Engineer: How does a nanobody grip a site where small hydrophobic side chains lie among charged ones? The target is a DUF1491 domain-containing protein from Pseudomonadota, and the site spans a helical surface with acidic residues and neighbouring strands of mixed charge.

Target: MVMGLTTGLWVSAQVRICDRAFIPATVVRRGDPDAGTVLLKINRFEAGVTVYTQASSMGDGPAWSRGTGPSPVPETEADAYIARQVARDPDVWVLEIEDRKGQYQLDGKVV

Starting nanobody: EVQLVESGGGLVQAGGSLRLSCVASGISLFRLLQAWYRQPPGNERDWVATILGGYTEYADSVKGRFTVSRDNAKNTLYLQMNSLEPEDTATYYCWDGASNIWGQGTLVTVSS

Backbone model:
């Protein structure tokens, strides 16, 4: 069996982890704490932005896919993608991590 | 405590312009997702515009006439409404996605 954390608790945990590592993390949009999924905006500024979407997990922990594609994109493009996903799913969370130094360790597998 | 307060509504003739303001307290609007909605008399609340960072998006019915913007120094969201039509008559609400808080609304009446 799988899944210890509701989405709200998982998001809170990520914010605390980032805070202790001095990585700014911002809840850009609050979703449903139990049933919501997460859009994870990894902002590396001049290196670009990647938005990860939560994918179905067949194993331990979360699985992610690159919603904005295989390469980082300009922030405006990432924000447009986010806005479209929020419009389609009112329960989705948006968490931004300002990972300028590339230090954030993504929790889960990228598929 | 997060609060959003709209202002700037009123009576305006068709073809006119009006700028709505939404002042936030208890949260910085910078880099968060916000939107404007409107509720025409006797109807459901409709989406008008969204802003996230530098990205803006508009409902088809207002595209080209309305502009959403944000002044981060004043922590204020704006809706510039040009070429107003009687069908734009509604109570306008601002909404912040990070807090999921709505303003109390400001009434816009467009007369022919």
């Amino acid at each position: 069996m799988v899944m210890g954390l509701t989405t709200g608790l998982w998001v809170s945990a990520q914010v605390r982890i980032c805070d202790r590592a001095f990585i700014p993390a911002t809840v850009v949009r609050r979703g449903d704490p139990d049933a919501g999924t997460v859009l994870l905006k990894i902002n590396r500024f001049e290196a670009g932005v990647t938005v990860y979407t939560q994918a179905s997990s067949m194993g331990d922990g979360p699985a992610w896919s690159r919603g904005t594609g295989p390469s980082p994109v300009p922030e405006t493009e990432a924000d447009a993608y986010i806005a479209r996903q929020v419009a389609r799913d009112p329960d989705v969370w948006v968490l931004e991590i300002e990972d300028r130094k590339g230090q954030y360790q993504l929790d889960g597998k990228v598929v | 405590e997060v609060q959003l307060v709209e202002s700037g509504g009123g009576l305006v003739q068709a073809g006119g312009s009006l700028r709505l303001s939404c002042v936030a307290s208890g949260i910085s609007l910078f880099r968060l997702l916000q939107a404007w909605y409107r509720q025409p008399p006797g109807n459901e609340r409709d989406w008008v515009a969204t802003i996230l960072g530098g990205y803006t998006e508009y409902a088809d019915s207002v595209k080209g006439r309305f502009t959403v913007s944000r002044d981060n120094a004043k922590n204020t969201l704006y809706l510039q409404m040009n070429s107003l039509e009687p069908e734009d008559t509604a109570t306008y609400y601002c909404w912040d996605g990070a807090s999921n808080i709505w303003g109390q609304g400001t009434l816009v009446t467009v007369s022919s």

Analyst: It has to cover nonpolar surface without burying charges that have no partner. The structures and binding effects here are computed, so treat them as plausible estimates rather than measurements. Numbering runs sequentially along each chain, following no antibody scheme. Each step is compared with the best design so far, the reference.

Engineer: What does Gly97Ala do in the binder's CDR3?

Analyst: It ranks far lower. Gly97 makes a backbone-to-backbone hydrogen bond with target Arg30, and with alanine no reliable complex is predicted. The loop may need glycine's small size or backbone freedom.

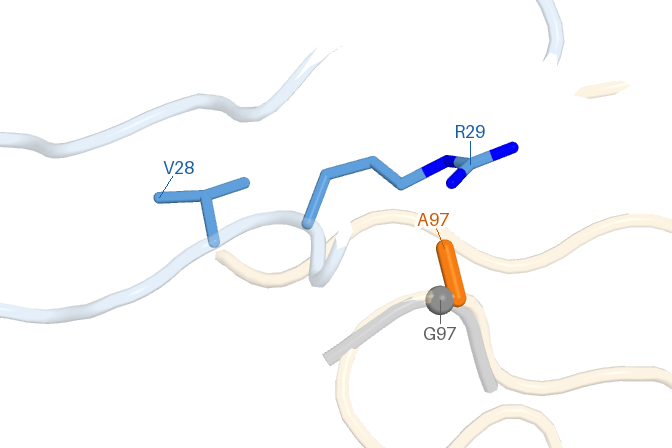
Gly97Ala near target Val28 and Arg29, with the old side chain gray, the new one orange and target residues blue. The close-ups each come from a single predicted structure, whose polar contacts are dashed; the discussion ignores those that don't recur across predictions.

Engineer: And Gly97Leu?

Analyst: Also far lower, with the binder's placement again uncertain. Both a methyl and a larger branched group seem to disturb the close backbone approach to target Arg30.

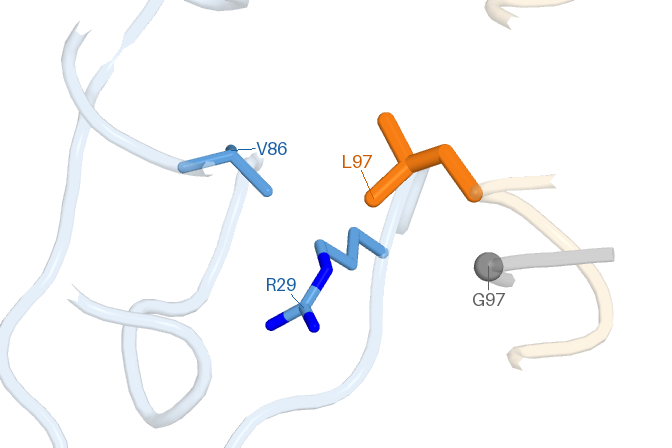
Gly97Leu with target Arg29 and Val86.

Engineer: What about Leu52His in CDR2?

Analyst: That swap ranks far lower. Leucine rests against Asp79 and Ile82 on the target helix, while histidine yields no dependable arrangement. A flat, polar ring probably fits this spot poorly.

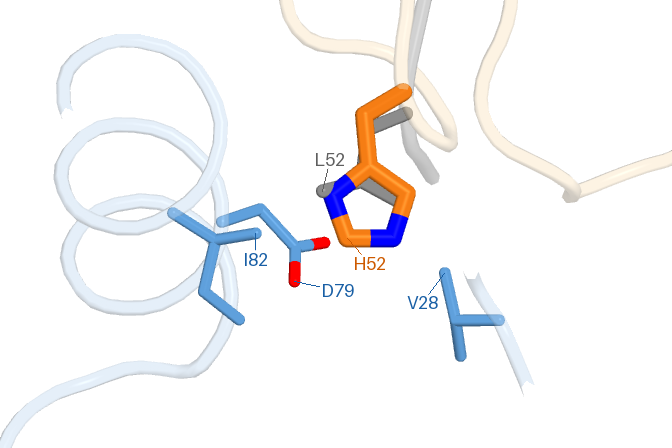
Leu52His with target Val28, Asp79 and Ile82.

Engineer: And Leu52Ile?

Analyst: It ranks higher and becomes the reference. Isoleucine keeps the contacts with target Asp79 and Ile82 and also reaches Val28. Branching nearer the backbone may fill the space between helix and strand better.

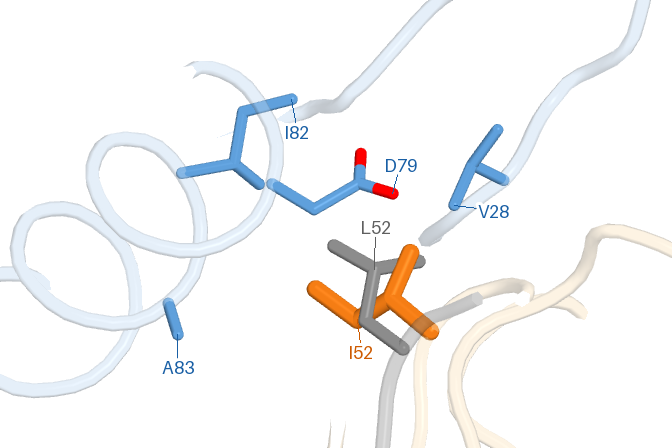
Leu52Ile with target Val28, Asp79, Ile82 and Ala83.

Engineer: How does Tyr55Asn fare in CDR2?

Analyst: Far lower. Tyrosine lies across target Asp79, Ala80 and Ala83. Asparagine hydrogen-bonds to the backbone of target Thr76 but leaves Ala83. Elsewhere, binder Trp47 and Glu57 gain contacts with target Ala87 and Ala83, while binder Arg31 loses its salt bridge to target Glu75 and its proximity to Lys41. Removing the ring may shift the whole binder.

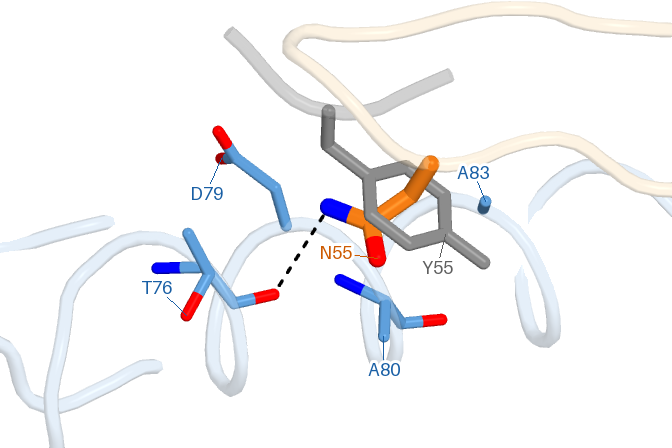
Tyr55Asn with target Thr76, Asp79, Ala80 and Ala83.

Engineer: What happens with Ala98Met in CDR3?

Analyst: The design ranks far lower. Alanine only grazes the target from Val27 to Arg30, whereas methionine settles against Val27. That contact does not explain the drop.

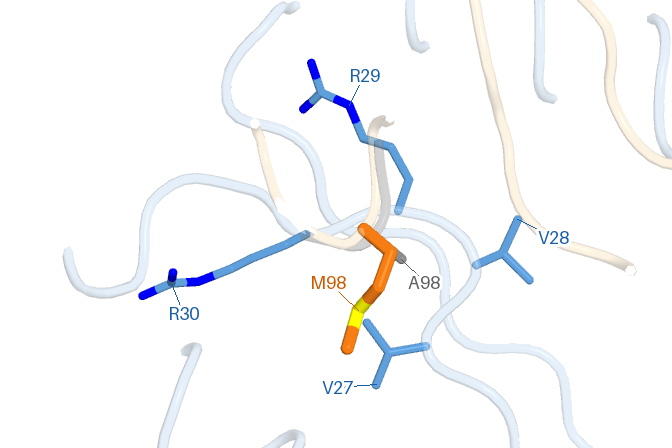
Ala98Met with target Val27, Val28, Arg29 and Arg30.

Engineer: Back in CDR2, what about Tyr55Phe?

Analyst: It ranks lower, although the ring still covers target Asp79, Ala80 and Ala83. The hydroxyl appears to matter, but the contacts do not show why.

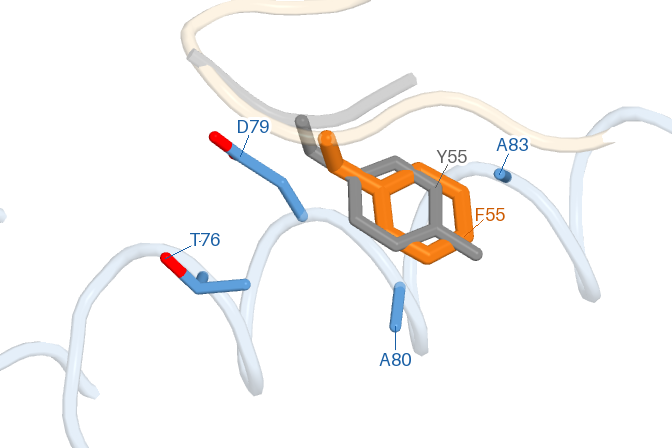
Tyr55Phe with target Thr76, Asp79, Ala80 and Ala83.

Engineer: And Leu33Lys in CDR1?

Analyst: This step ranks far lower. Leu33 pairs its backbone with target Val28 and leans on Arg29 and Val86. With lysine, no convincing complex emerges, perhaps because a positive charge would be partly buried beside that arginine.

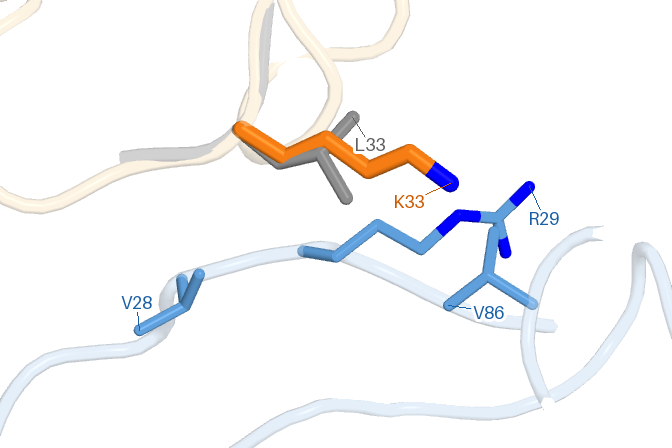
Leu33Lys laid onto the earlier design's pose, with target Val28, Arg29 and Val86.

Engineer: What does Gly53Thr do in CDR2?

Analyst: It ranks higher and joins Ile52 in the reference. Glycine has no consistent contact, while threonine meets target Glu75. A small polar side chain plausibly adds contact surface while suiting the acidic surroundings.

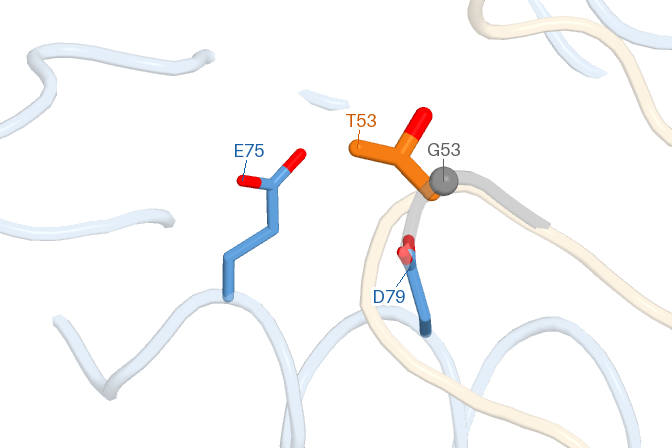
Gly53Thr with target Glu75 and Asp79.

Engineer: How about Leu32Phe in CDR1?

Analyst: Far lower. In this reference, leucine just brushes target Thr26, Val27 and Val28. The phenylalanine variant cannot be placed with confidence, so a rigid ring may be hard to accommodate along that strand.

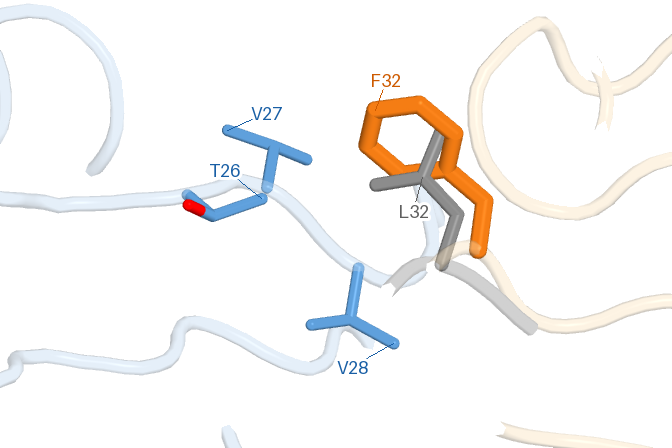
Leu32Phe with target Thr26, Val27 and Val28.

Engineer: And Gly54Asn in CDR2?

Analyst: It ranks about level, so glycine stays. The backbone hydrogen bond to target Asp79 disappears, asparagine finds no lasting partner, and binder Thr53 loses touch with target Glu75. The contacts do not explain why these losses cost so little.

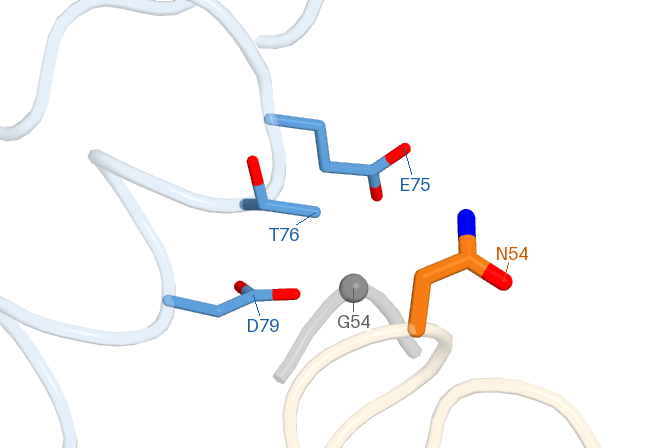
Gly54Asn with target Glu75, Thr76 and Asp79.

Engineer: What about Gly54Phe together with Trp95Phe in CDR3?

Analyst: The rank is essentially unchanged, and neither is kept. Position 54 again loses its bond to target Asp79, and binder Thr53 its contact with Glu75. Phe95 also gives up tryptophan's contact with target Arg29. These interactions look dispensable here, though the pair hides each swap's own effect.

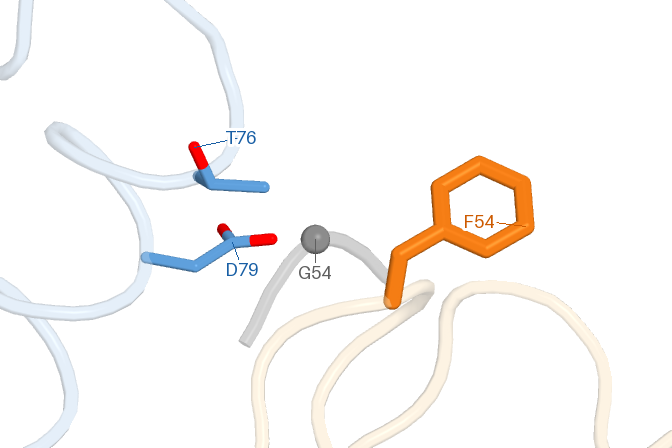
Gly54Phe with target Thr76 and Asp79.

Engineer: How does Ile52Val compare in CDR2?

Analyst: Valine ranks far lower. Isoleucine here touches target Asp79 and Ile82, but valine, a carbon shorter, keeps only Asp79. A new backbone hydrogen bond from binder Ala98 to target Arg30 does not compensate. Position 52 seems to need an aliphatic chain long enough to reach Ile82.

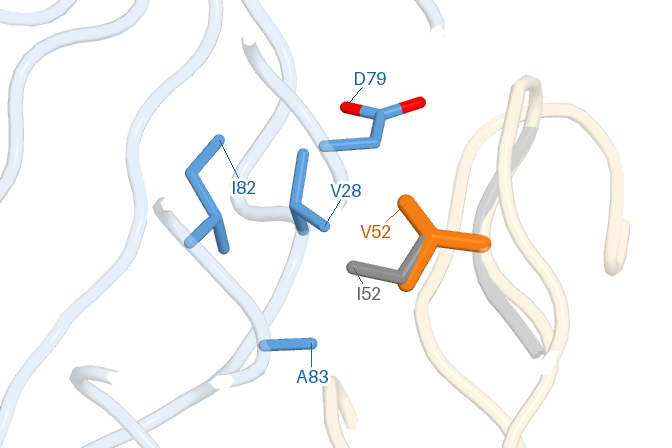
Ile52Val with target Val28, Asp79, Ile82 and Ala83.

Engineer: And Asn100Glu in CDR3?

Analyst: It ranks about the same and is not carried forward. Asparagine skims target Arg30, whereas glutamate lies against it and forms a salt bridge. The cost of pulling water off the charges may cancel their attraction.

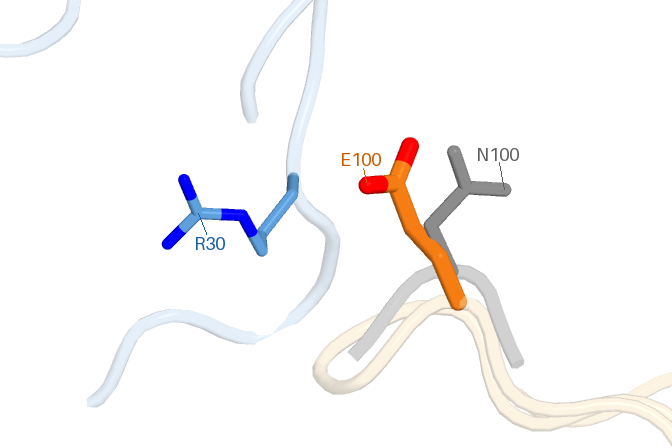
Asn100Glu with target Arg30.

Engineer: What do Leu32Lys and Leu33Met do together in CDR1?

Analyst: The pair ranks higher, and both enter the reference. Lys32 lies along target Thr26 and Val28, where leucine makes only glancing contact. Its flexible hydrocarbon stem may cover the strand while its charge stays in water. Met33 preserves the backbone bond to target Val28 and the contacts with Arg29 and Val86. Neither swap can be credited alone.

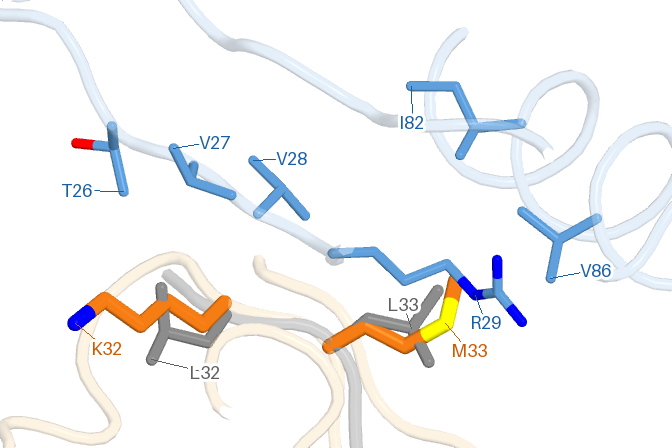
Leu32Lys and Leu33Met with target Thr26, Val27, Val28, Arg29, Ile82 and Val86.

Engineer: What about Arg31Trp in CDR1 with Tyr55Arg in CDR2?

Analyst: Together they rank far lower. Binder Arg31 forms salt bridges with target Glu75, Glu96 and Glu98, despite the like charge of nearby Lys41, and binder Tyr55 covers the helix. The variant has no trustworthy docking. Losing the charge pairing, the helix contact or both could be responsible.

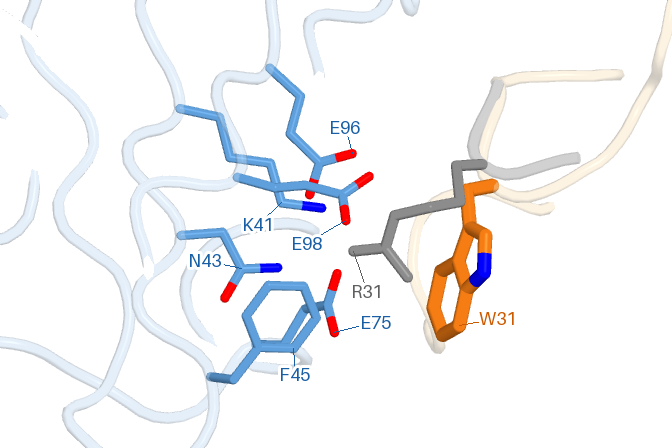
Arg31Trp laid onto the earlier design's pose, with target Lys41, Asn43, Phe45, Glu75, Glu96 and Glu98.

Engineer: And Gly54Ser in CDR2?

Analyst: It ranks on a par with the reference, which stands. Serine keeps the backbone hydrogen bonds to target Thr76 and Asp79 and adds side-chain bonds to both, while binder Thr53 loses its backbone bond to Asp79. Gains and losses may offset each other.

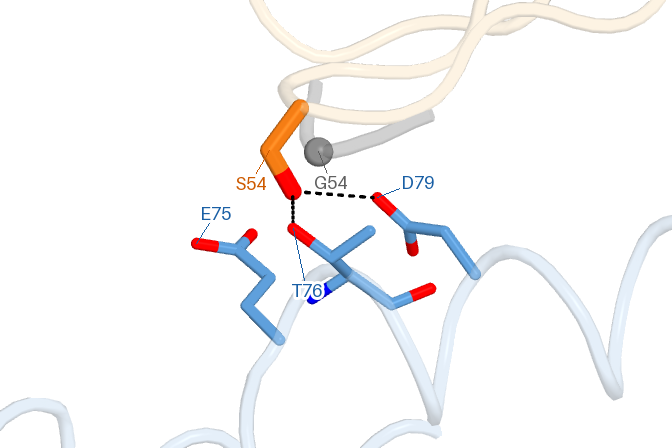
Gly54Ser with target Glu75, Thr76 and Asp79.

Engineer: Which design is best overall?

Analyst: The one carrying Leu32Lys, Leu33Met, Leu52Ile and Gly53Thr. It ranks far higher than the start, and its interface is predicted with confidence.

Final nanobody: EVQLVESGGGLVQAGGSLRLSCVASGISLFRKMQAWYRQPPGNERDWVATIITGYTEYADSVKGRFTVSRDNAKNTLYLQMNSLEPEDTATYYCWDGASNIWGQGTLVTVSS

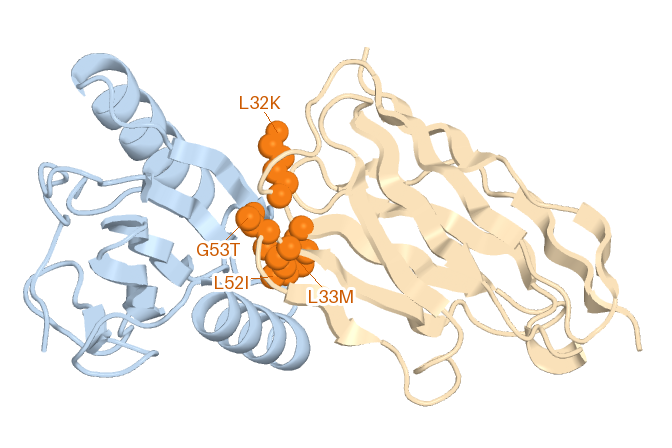
The whole final complex, with the target pale blue, the binder pale orange and side chains that differ from the start as orange spheres.

Engineer: So what does this target want from a binder?

Analyst: Along the target helix, the predictions favor isoleucine at binder position 52 reaching Ile82, threonine at 53 beside Glu75, and tyrosine at 55 over Asp79, Ala80 and Ala83. Binder Arg31 complements the target's glutamate cluster, though no step isolates its contribution.

Along the target's Val28 to Arg30 stretch, they favor backbone pairing through glycine at binder position 97 and an uncharged, hydrophobic residue at 33, with Lys32 and Met33 preferred as a pair.

They disfavor alanine or leucine at 97, methionine at 98, phenylalanine at 32, lysine at 33, histidine or valine at 52, and asparagine or phenylalanine at 55. Binder positions 54 and 100 tolerate the swaps tried, but extra hydrogen bonds or a salt bridge there bring no clear predicted gain.